The target is ferredoxin, a small iron-sulfur protein that carries electrons, and the binder is a nanobody.

Target sequence: MAFIVTDNCIKCKYTDCVEVCPVDCFYEGPNFLVIDPDECIDCALCEPECPAEAIFSEDELPADQVQFVELNAELAGKWPNITEKKDPLPDAEEWDGKPDKLQYLEK

Starting nanobody: EVQLVESGGGLVQAGGSLRLFCAASGFTLGTYAVAWLRQAPGKRREWVALIDKKDILYYADSVKDRFTISRDNAKNTVSLQMNSLKPEDTAIYFCARYGPGHNSLWGQGTQVTVSS

Here is the predicted structure of the unmutated complex.
């Protein structure tokens, strides 16, 4: 019962979603964002705001993205809270839409 | 001790109204986002209404135009006015405070039962 940040956010980190989250449940790493599933209220406001279309309801998560459920929960416990939008990473447009970016995740 | 306590629940006939209160002790609510959530038996917990730290109001589609969330900083409370109640509004209602950095706090809940 939460929204999940998935593969396409890696190396992009647009952060548009952060600005609309009323409970500030996003946490940021060097090149990725995650949602704390325990804090997410399932309001769906963030999903349409992601330019990379990387945010899904857990119930609608693509089959090849299910590994991100546990990853979001894990990293939300380790990474700092982000409550305001920031600039995308410098090469976001280059990386947007590339598959299999988990190998590039920086923890 | 820091806590939230819900009150105002009860039994009401369909079409009726109830007002729930969420009272904070040990801290000041006025700078926090506060949500009302509900959970009916056998269903997932769902968000109902939220007032954010900037006092912007949000409502789930199922309760929009029937429920009103408000904050009273003088009394250190958040309330939920529930009008035109339906049997499907029957649930345990929780208030929760959200803060940055895993700083959420939940009440124990208050039962609302709407009879047909």
């Amino acid at each position: 019962m939460a929204f999940i940040v998935t593969d396409n956010c890696i190396k992009c980190k647009y952060t548009d979603c952060v600005e609309v989250c009323p409970v500030d449940c996003f946490y940021e790493g060097p090149n990725f964002l995650v949602i704390d599933p325990d804090e997410c209220i399932d309001c769906a406001l963030c999903e349409p705001e992601c330019p990379a279309e990387a945010i899904f309801s857990e119930d609608e998560l693509p089959a090849d993205q299910v590994q991100f459920v546990e990853l979001n929960a894990e990293l939300a416990g380790k990474w700092p809270n982000i409550t305001e939008k920031k600039d995308p990473l410098p090469d976001a447009e280059e990386w947007d839409g590339k598959p299999d970016k988990l190998q590039y995740l920086e923890k | 001790e820091v806590q939230l306590v819900e009150s105002g629940g009860g039994l009401v006939q369909a079409g009726g109204s109830l007002r729930l209160f969420c009272a904070a002790s040990g801290f000041t609510l006025g700078t926090y986002a506060v949500a009302w959530l509900r959970q009916a038996p056998g269903k997932r917990r769902e968000w109902v209404a939220l007032i954010d730290k900037k006092d912007i109001l949000y409502y789930a589609d199922s309760v929009k135009d029937r429920f009103t969330i408000s904050r009273d900083n003088a009394k250190n409370t958040v309330s939920l006015q529930m009008n035109s109640l339906k049997p499907e509004d029957t649930a345990i209602y929780f208030c929760a405070r959200y803060g940055p950095g895993h700083n959420s706090l939940w009440g124990q809940g208050t039962q609302v039962t709407v009879s047909s």

The target's site is mostly loops, with hydrophobic residues such as P22, V23, I41 and L45 among acidic ones such as D24, D36, E39 and D59. Numbering is sequential along each chain, not by an antibody scheme.

All structures and binding effects here are model predictions, and experiments might show otherwise. Each mutant is made from, and compared with, the best design so far, called the template. Mutations are always in the nanobody.

## Mutant 1

Q: What do A33W in CDR1 and Y98F and H102N in CDR3 do together?

A: Predicted binding is greatly reduced, and no reliable pose emerges. In the template, A33 grazes target P22, Y98 rests against target V23, E39 and I41, and H102 hydrogen-bonds to target Y27, D36, E39 and A76. Any of the three mutations could be responsible.

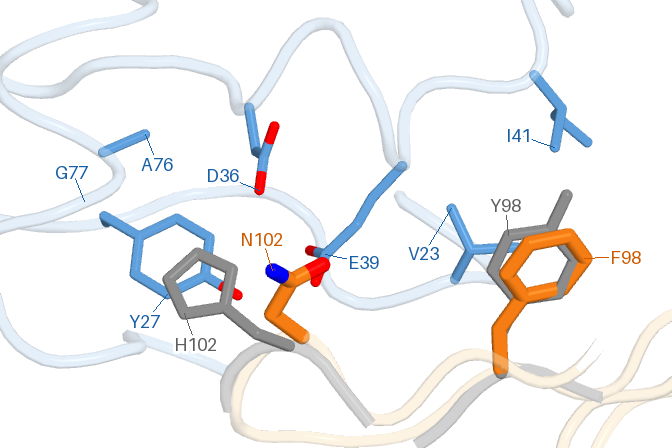
H102N and Y98F, laid onto the template's pose, near target V23, Y27, D36, E39 and I41, with old side chains gray, new ones orange and target residues blue. These views use one predicted model apiece and draw its polar contacts as dashes; the text goes by what most predictions agree on, which may be fewer bonds.

## Mutant 2

Q: How does D52E in CDR2 fare with Y98L?

A: This is a far poorer predicted binder, with no dependable placement. Glutamate lengthens a side chain that just reaches target P22, while leucine removes the ring lying over target V23, E39 and I41. Their effects cannot be separated.

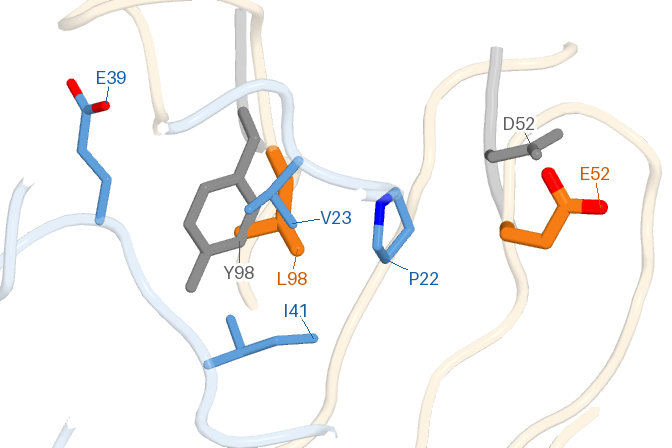
Y98L and D52E near target P22, V23, E39 and I41.

## Mutant 3

Q: What follows from L50P and Y58R in CDR2, plus H102F?

A: Predicted affinity decreases sharply, and the pose is uncertain. Nanobody L50 and Y58 both cover target P22, so two hydrophobic contacts are altered at once. Phenylalanine also cannot make the side-chain hydrogen bonds of H102.

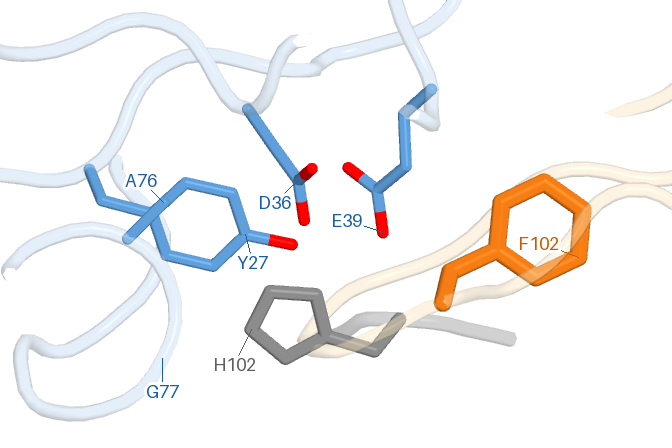
H102F near target Y27, D36, E39 and A76.

## Mutant 4

Q: What does A33W do alone?

A: It is predicted to weaken binding greatly, leaving no credible pose. The alanine only brushes target P22, yet there is probably no room for tryptophan. This mutation could by itself account for mutant 1.

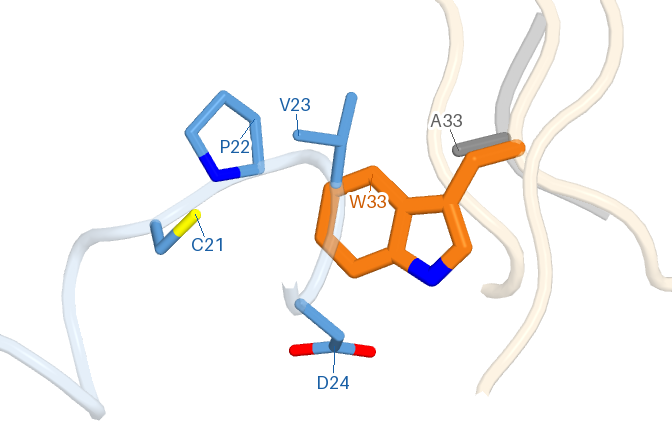
A33W near target C21, P22, V23 and D24.

## Mutant 5

Q: What happens with L50V and D52N, both in CDR2?

A: Predicted binding is improved. V50 keeps the contact with target P22, and N52 sits against that proline more closely than aspartate did. Nanobody K54 gains a salt bridge to target E84, while H102 loses a hydrogen bond to target E39. Removing a negative charge near an acidic surface may help, though neither mutation is isolated. Both enter the template.

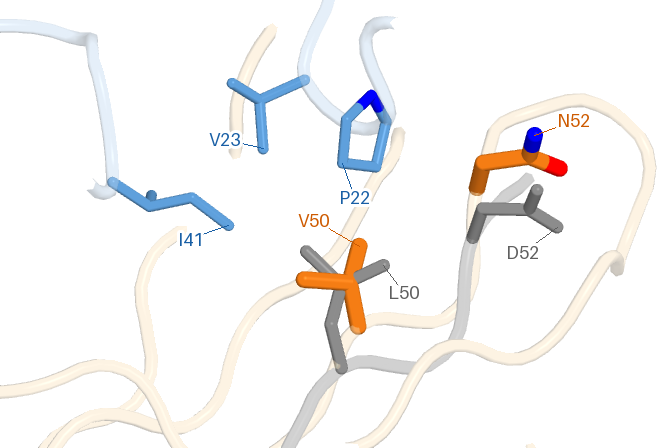
L50V and D52N near target P22, V23 and I41.

## Mutant 6

Q: How do Y58P and Y98M compare with the template?

A: The mutant is expected to be a weaker binder. P58 still touches target P22 and L45, but M98 no longer reaches target I41. Salt bridges also shift: nanobody K54 leaves target E84 and replaces K53 at target D24. New hydrogen bonds from nanobody N52 and H102 apparently do not compensate.

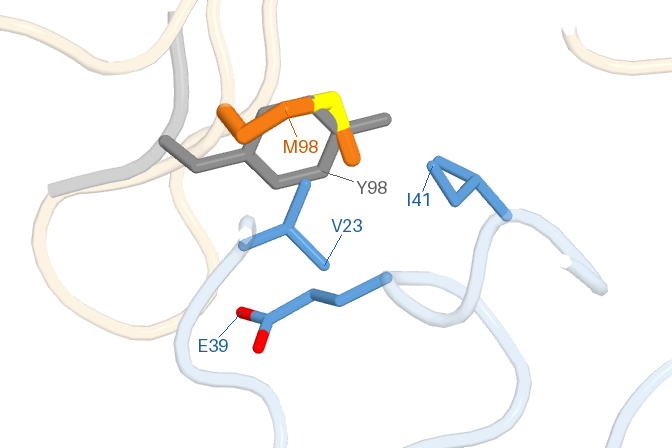
Y98M near target V23, E39 and I41.

## Mutant 7

Q: What is the effect of Y98F, P100K and S104V in CDR3?

A: Predicted affinity increases. F98 retains the contacts with target V23, E39 and I41, suggesting that the hydroxyl is dispensable. V104 lies against target E39, which serine only grazed. K100 finds no steady partner, and nanobody G101 loses its backbone hydrogen bond to target N81. The gain belongs to the set, and all three are carried forward.

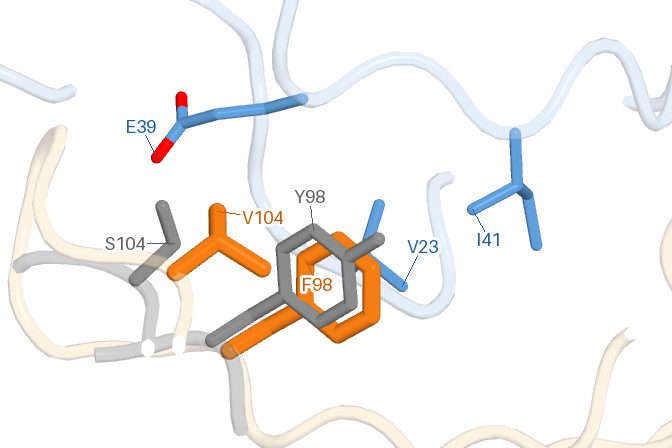
Y98F and S104V near target V23, E39 and I41.

## Mutant 8

Q: What does the CDR2 charge reversal K54D do?

A: It is predicted to strengthen binding, and it joins the template. The salt bridge to target E84 disappears, and D54 has no lasting contact. Nanobody H102 gains a backbone hydrogen bond to target Y27 but loses packing against target A76, and K53 loses a hydrogen bond to target T83. These contacts do not readily explain the gain.

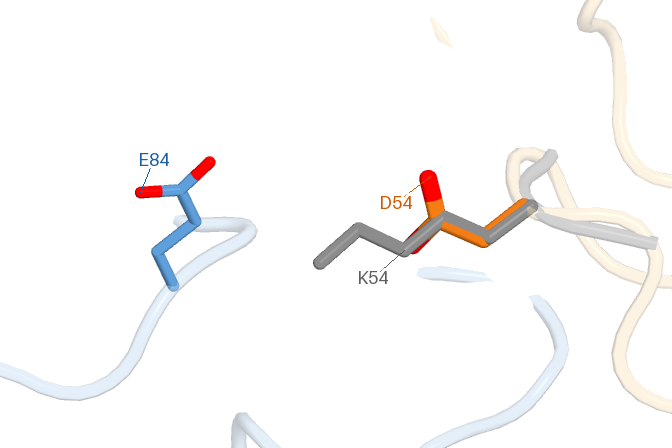
K54D near target E84.

## Mutant 9

Q: What about F98D?

A: Predicted binding is severely reduced, and the model cannot place the nanobody reliably. Aspartate probably leaves target V23 and I41 uncovered while bringing a negative charge beside target E39.

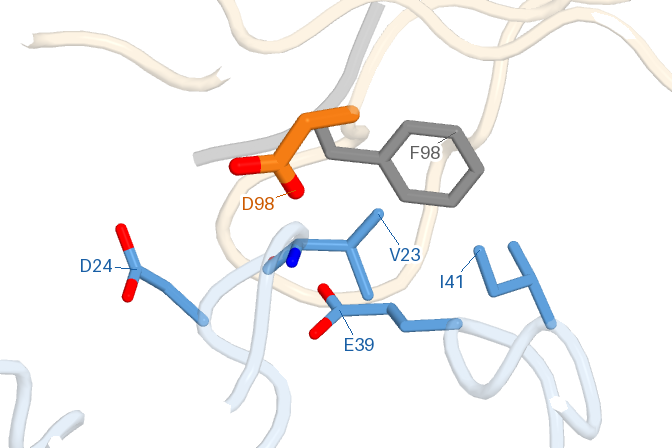
F98D near target V23, D24, E39 and I41.

## Mutant 10

Q: How does V50E fare?

A: It is expected to be a much weaker binder, without a settled pose. Valine offers target P22 a nonpolar surface, whereas glutamate would likely bury a charge there.

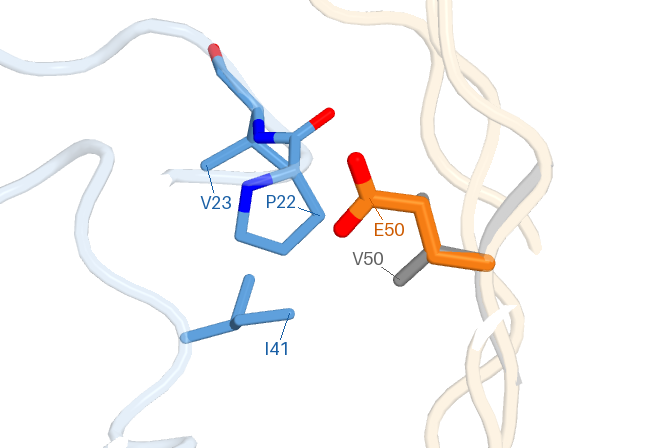
V50E, laid onto the template's pose, near target P22, V23 and I41.

## Mutant 11

Q: What comes of Y58W with G99H in CDR3?

A: Predicted affinity decreases steeply. W58 keeps target P22 and L45 and adds V20, while position 99 shifts its faint contact from target V23 to E39. Nanobody V50 and K100 gain contacts too, but H102 loses its hydrogen bonds to target Y27. Added bulk may displace CDR3, at a cost the extra packing does not repay.

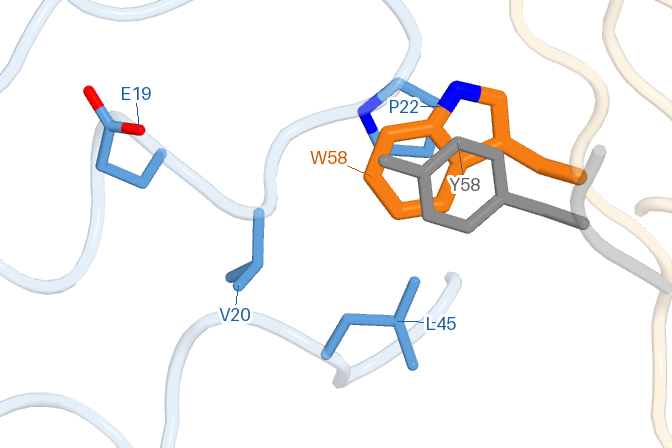
Y58W near target E19, V20, P22 and L45.

## Mutant 12

Q: What does G99S do alone?

A: Predicted binding is reduced. Serine skims target E39 instead of V23, and nanobody H102 regains packing with target A76 but loses its backbone hydrogen bond to target Y27. With mutant 11, this suggests that glycine permits a loop shape that positions H102 well.

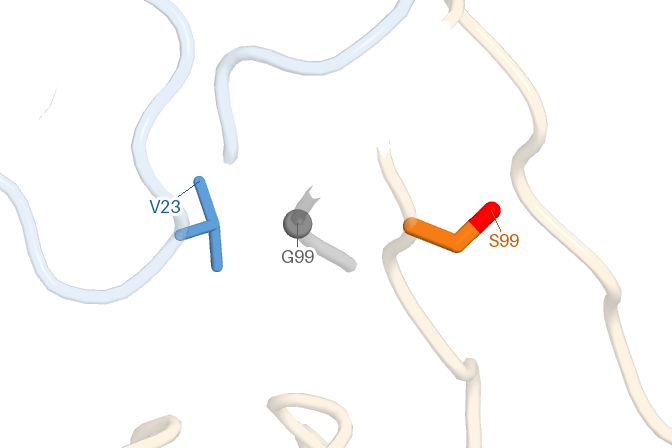
G99S near target V23.

## Mutant 13

Q: What results from V50S, K53I and N103S?

A: The result is a much poorer predicted binder. S50 still touches target P22 and hydrogen-bonds to its backbone. I53 trades the salt bridge with target D24 for a backbone hydrogen bond and contact with target T83, while S103 drifts from target E39. Nanobody Y58 loses target L45, H102 loses its backbone bond to target Y27, and R44 switches from target D59 to D42. No single cause stands out.

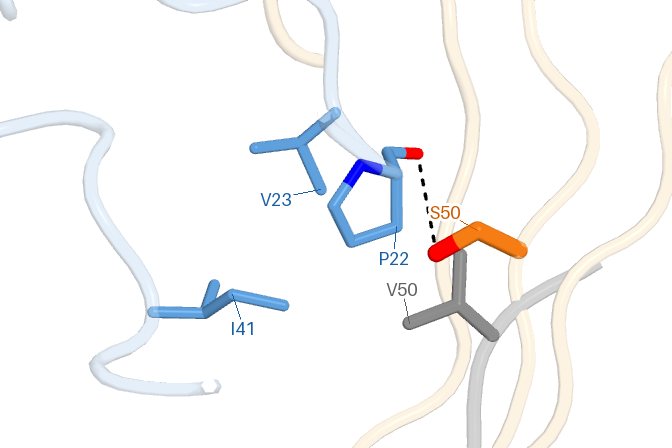
V50S near target P22, V23 and I41.

## Mutant 14

Q: How does N52G combine with F98L?

A: The pair is predicted to weaken binding markedly, and no trustworthy pose is found. Glycine removes a light touch on target P22, and leucine replaces the ring over target V23, E39 and I41. Mutant 2 shares L98, which makes it a suspect, though it is never tested alone.

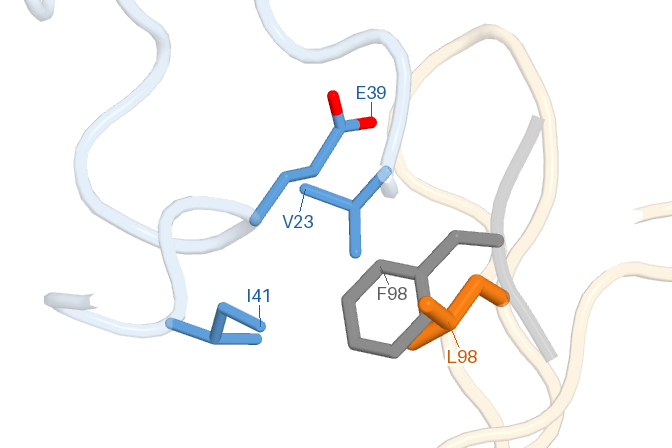
F98L near target V23, E39 and I41.

## Mutant 15

Q: What do V50A, Y58L and H102Y do?

A: Predicted affinity decreases greatly, with the pose unresolved. Two side chains covering target P22 shrink, and tyrosine may be too long to reproduce the histidine's hydrogen bonds to target Y27, D36 and A76.

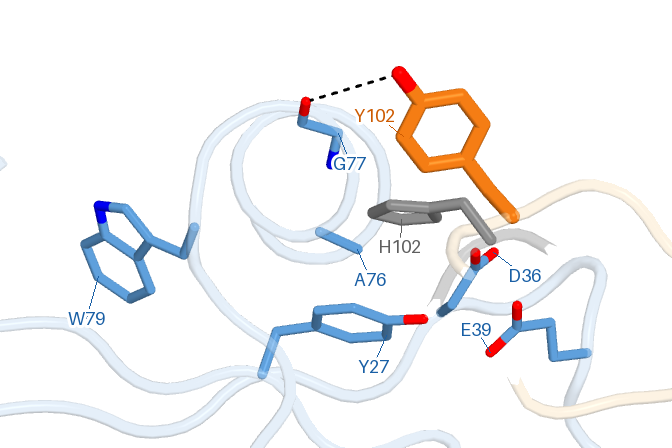
H102Y near target Y27, D36, E39, A76 and W79.

## Mutant 16

Q: What is the effect of F98I?

A: This mutant is expected to be a weaker binder. Like methionine earlier, isoleucine touches target V23 and E39 but misses I41. Nanobody A33 gains contact with target V23, while H102 loses a hydrogen bond to target Y27. Hydrophobicity alone seems insufficient at position 98.

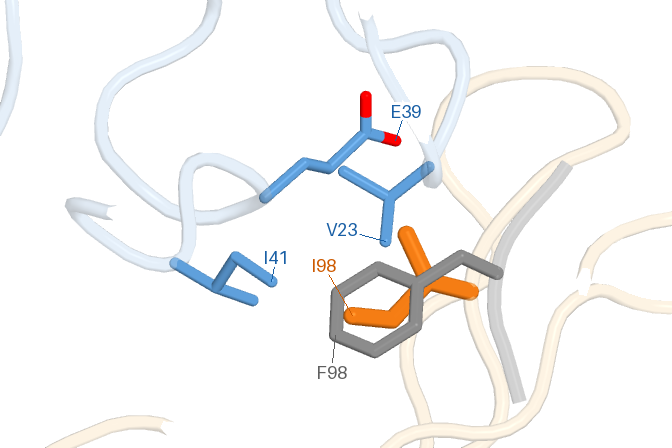
F98I near target V23, E39 and I41.

## Mutant 17

Q: What happens with V50L and F98V?

A: Predicted binding is strongly reduced, and no convincing pose forms. Leucine at 50 contacted target P22 in the starting design, so the likelier cause is V98, probably too short to span target V23, E39 and I41.

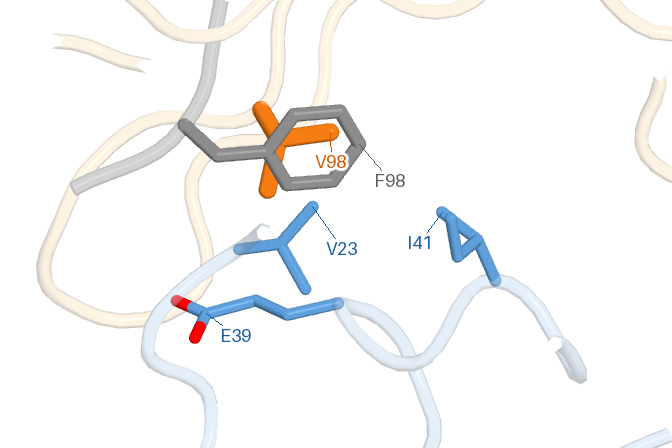
F98V near target V23, E39 and I41.

## The overall best

Mutant 8 is the best design, carrying L50V, D52N, K54D, Y98F, P100K and S104V. It is a far better predicted binder than the start, and its interface is modelled with confidence.

Final sequence: EVQLVESGGGLVQAGGSLRLFCAASGFTLGTYAVAWLRQAPGKRREWVAVINKDDILYYADSVKDRFTISRDNAKNTVSLQMNSLKPEDTAIYFCARFGKGHNVLWGQGTQVTVSS

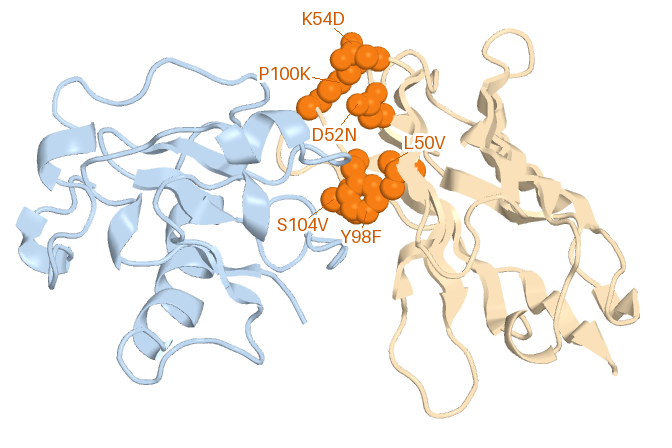
The whole final complex, with the target pale blue, the nanobody pale orange and side chains that differ from the start as orange spheres.

## What this target wants

The predictions favor an aromatic ring at nanobody position 98, spanning target V23, E39 and I41, with V104 also against E39. Around target P22 they favor a compact hydrophobic V50, a neutral N52 and Y58, which also reaches target L45. Nanobody H102 supplies hydrogen bonds to target Y27, D36, E39 and A76, probably helped by G99. Every mutant replacing H102 fares much worse, although each carries other mutations.

The final model also has framework L37 and W47 against target I41, and salt bridges from nanobody K53 to target D24 and from R44 to target D59. Positive charge is not favored everywhere, since aspartate outperforms lysine at 54.

The predictions argue against tryptophan at 33, acidic residues at 50 or 98, non-aromatic residues at 98, and replacing the glycine at 99.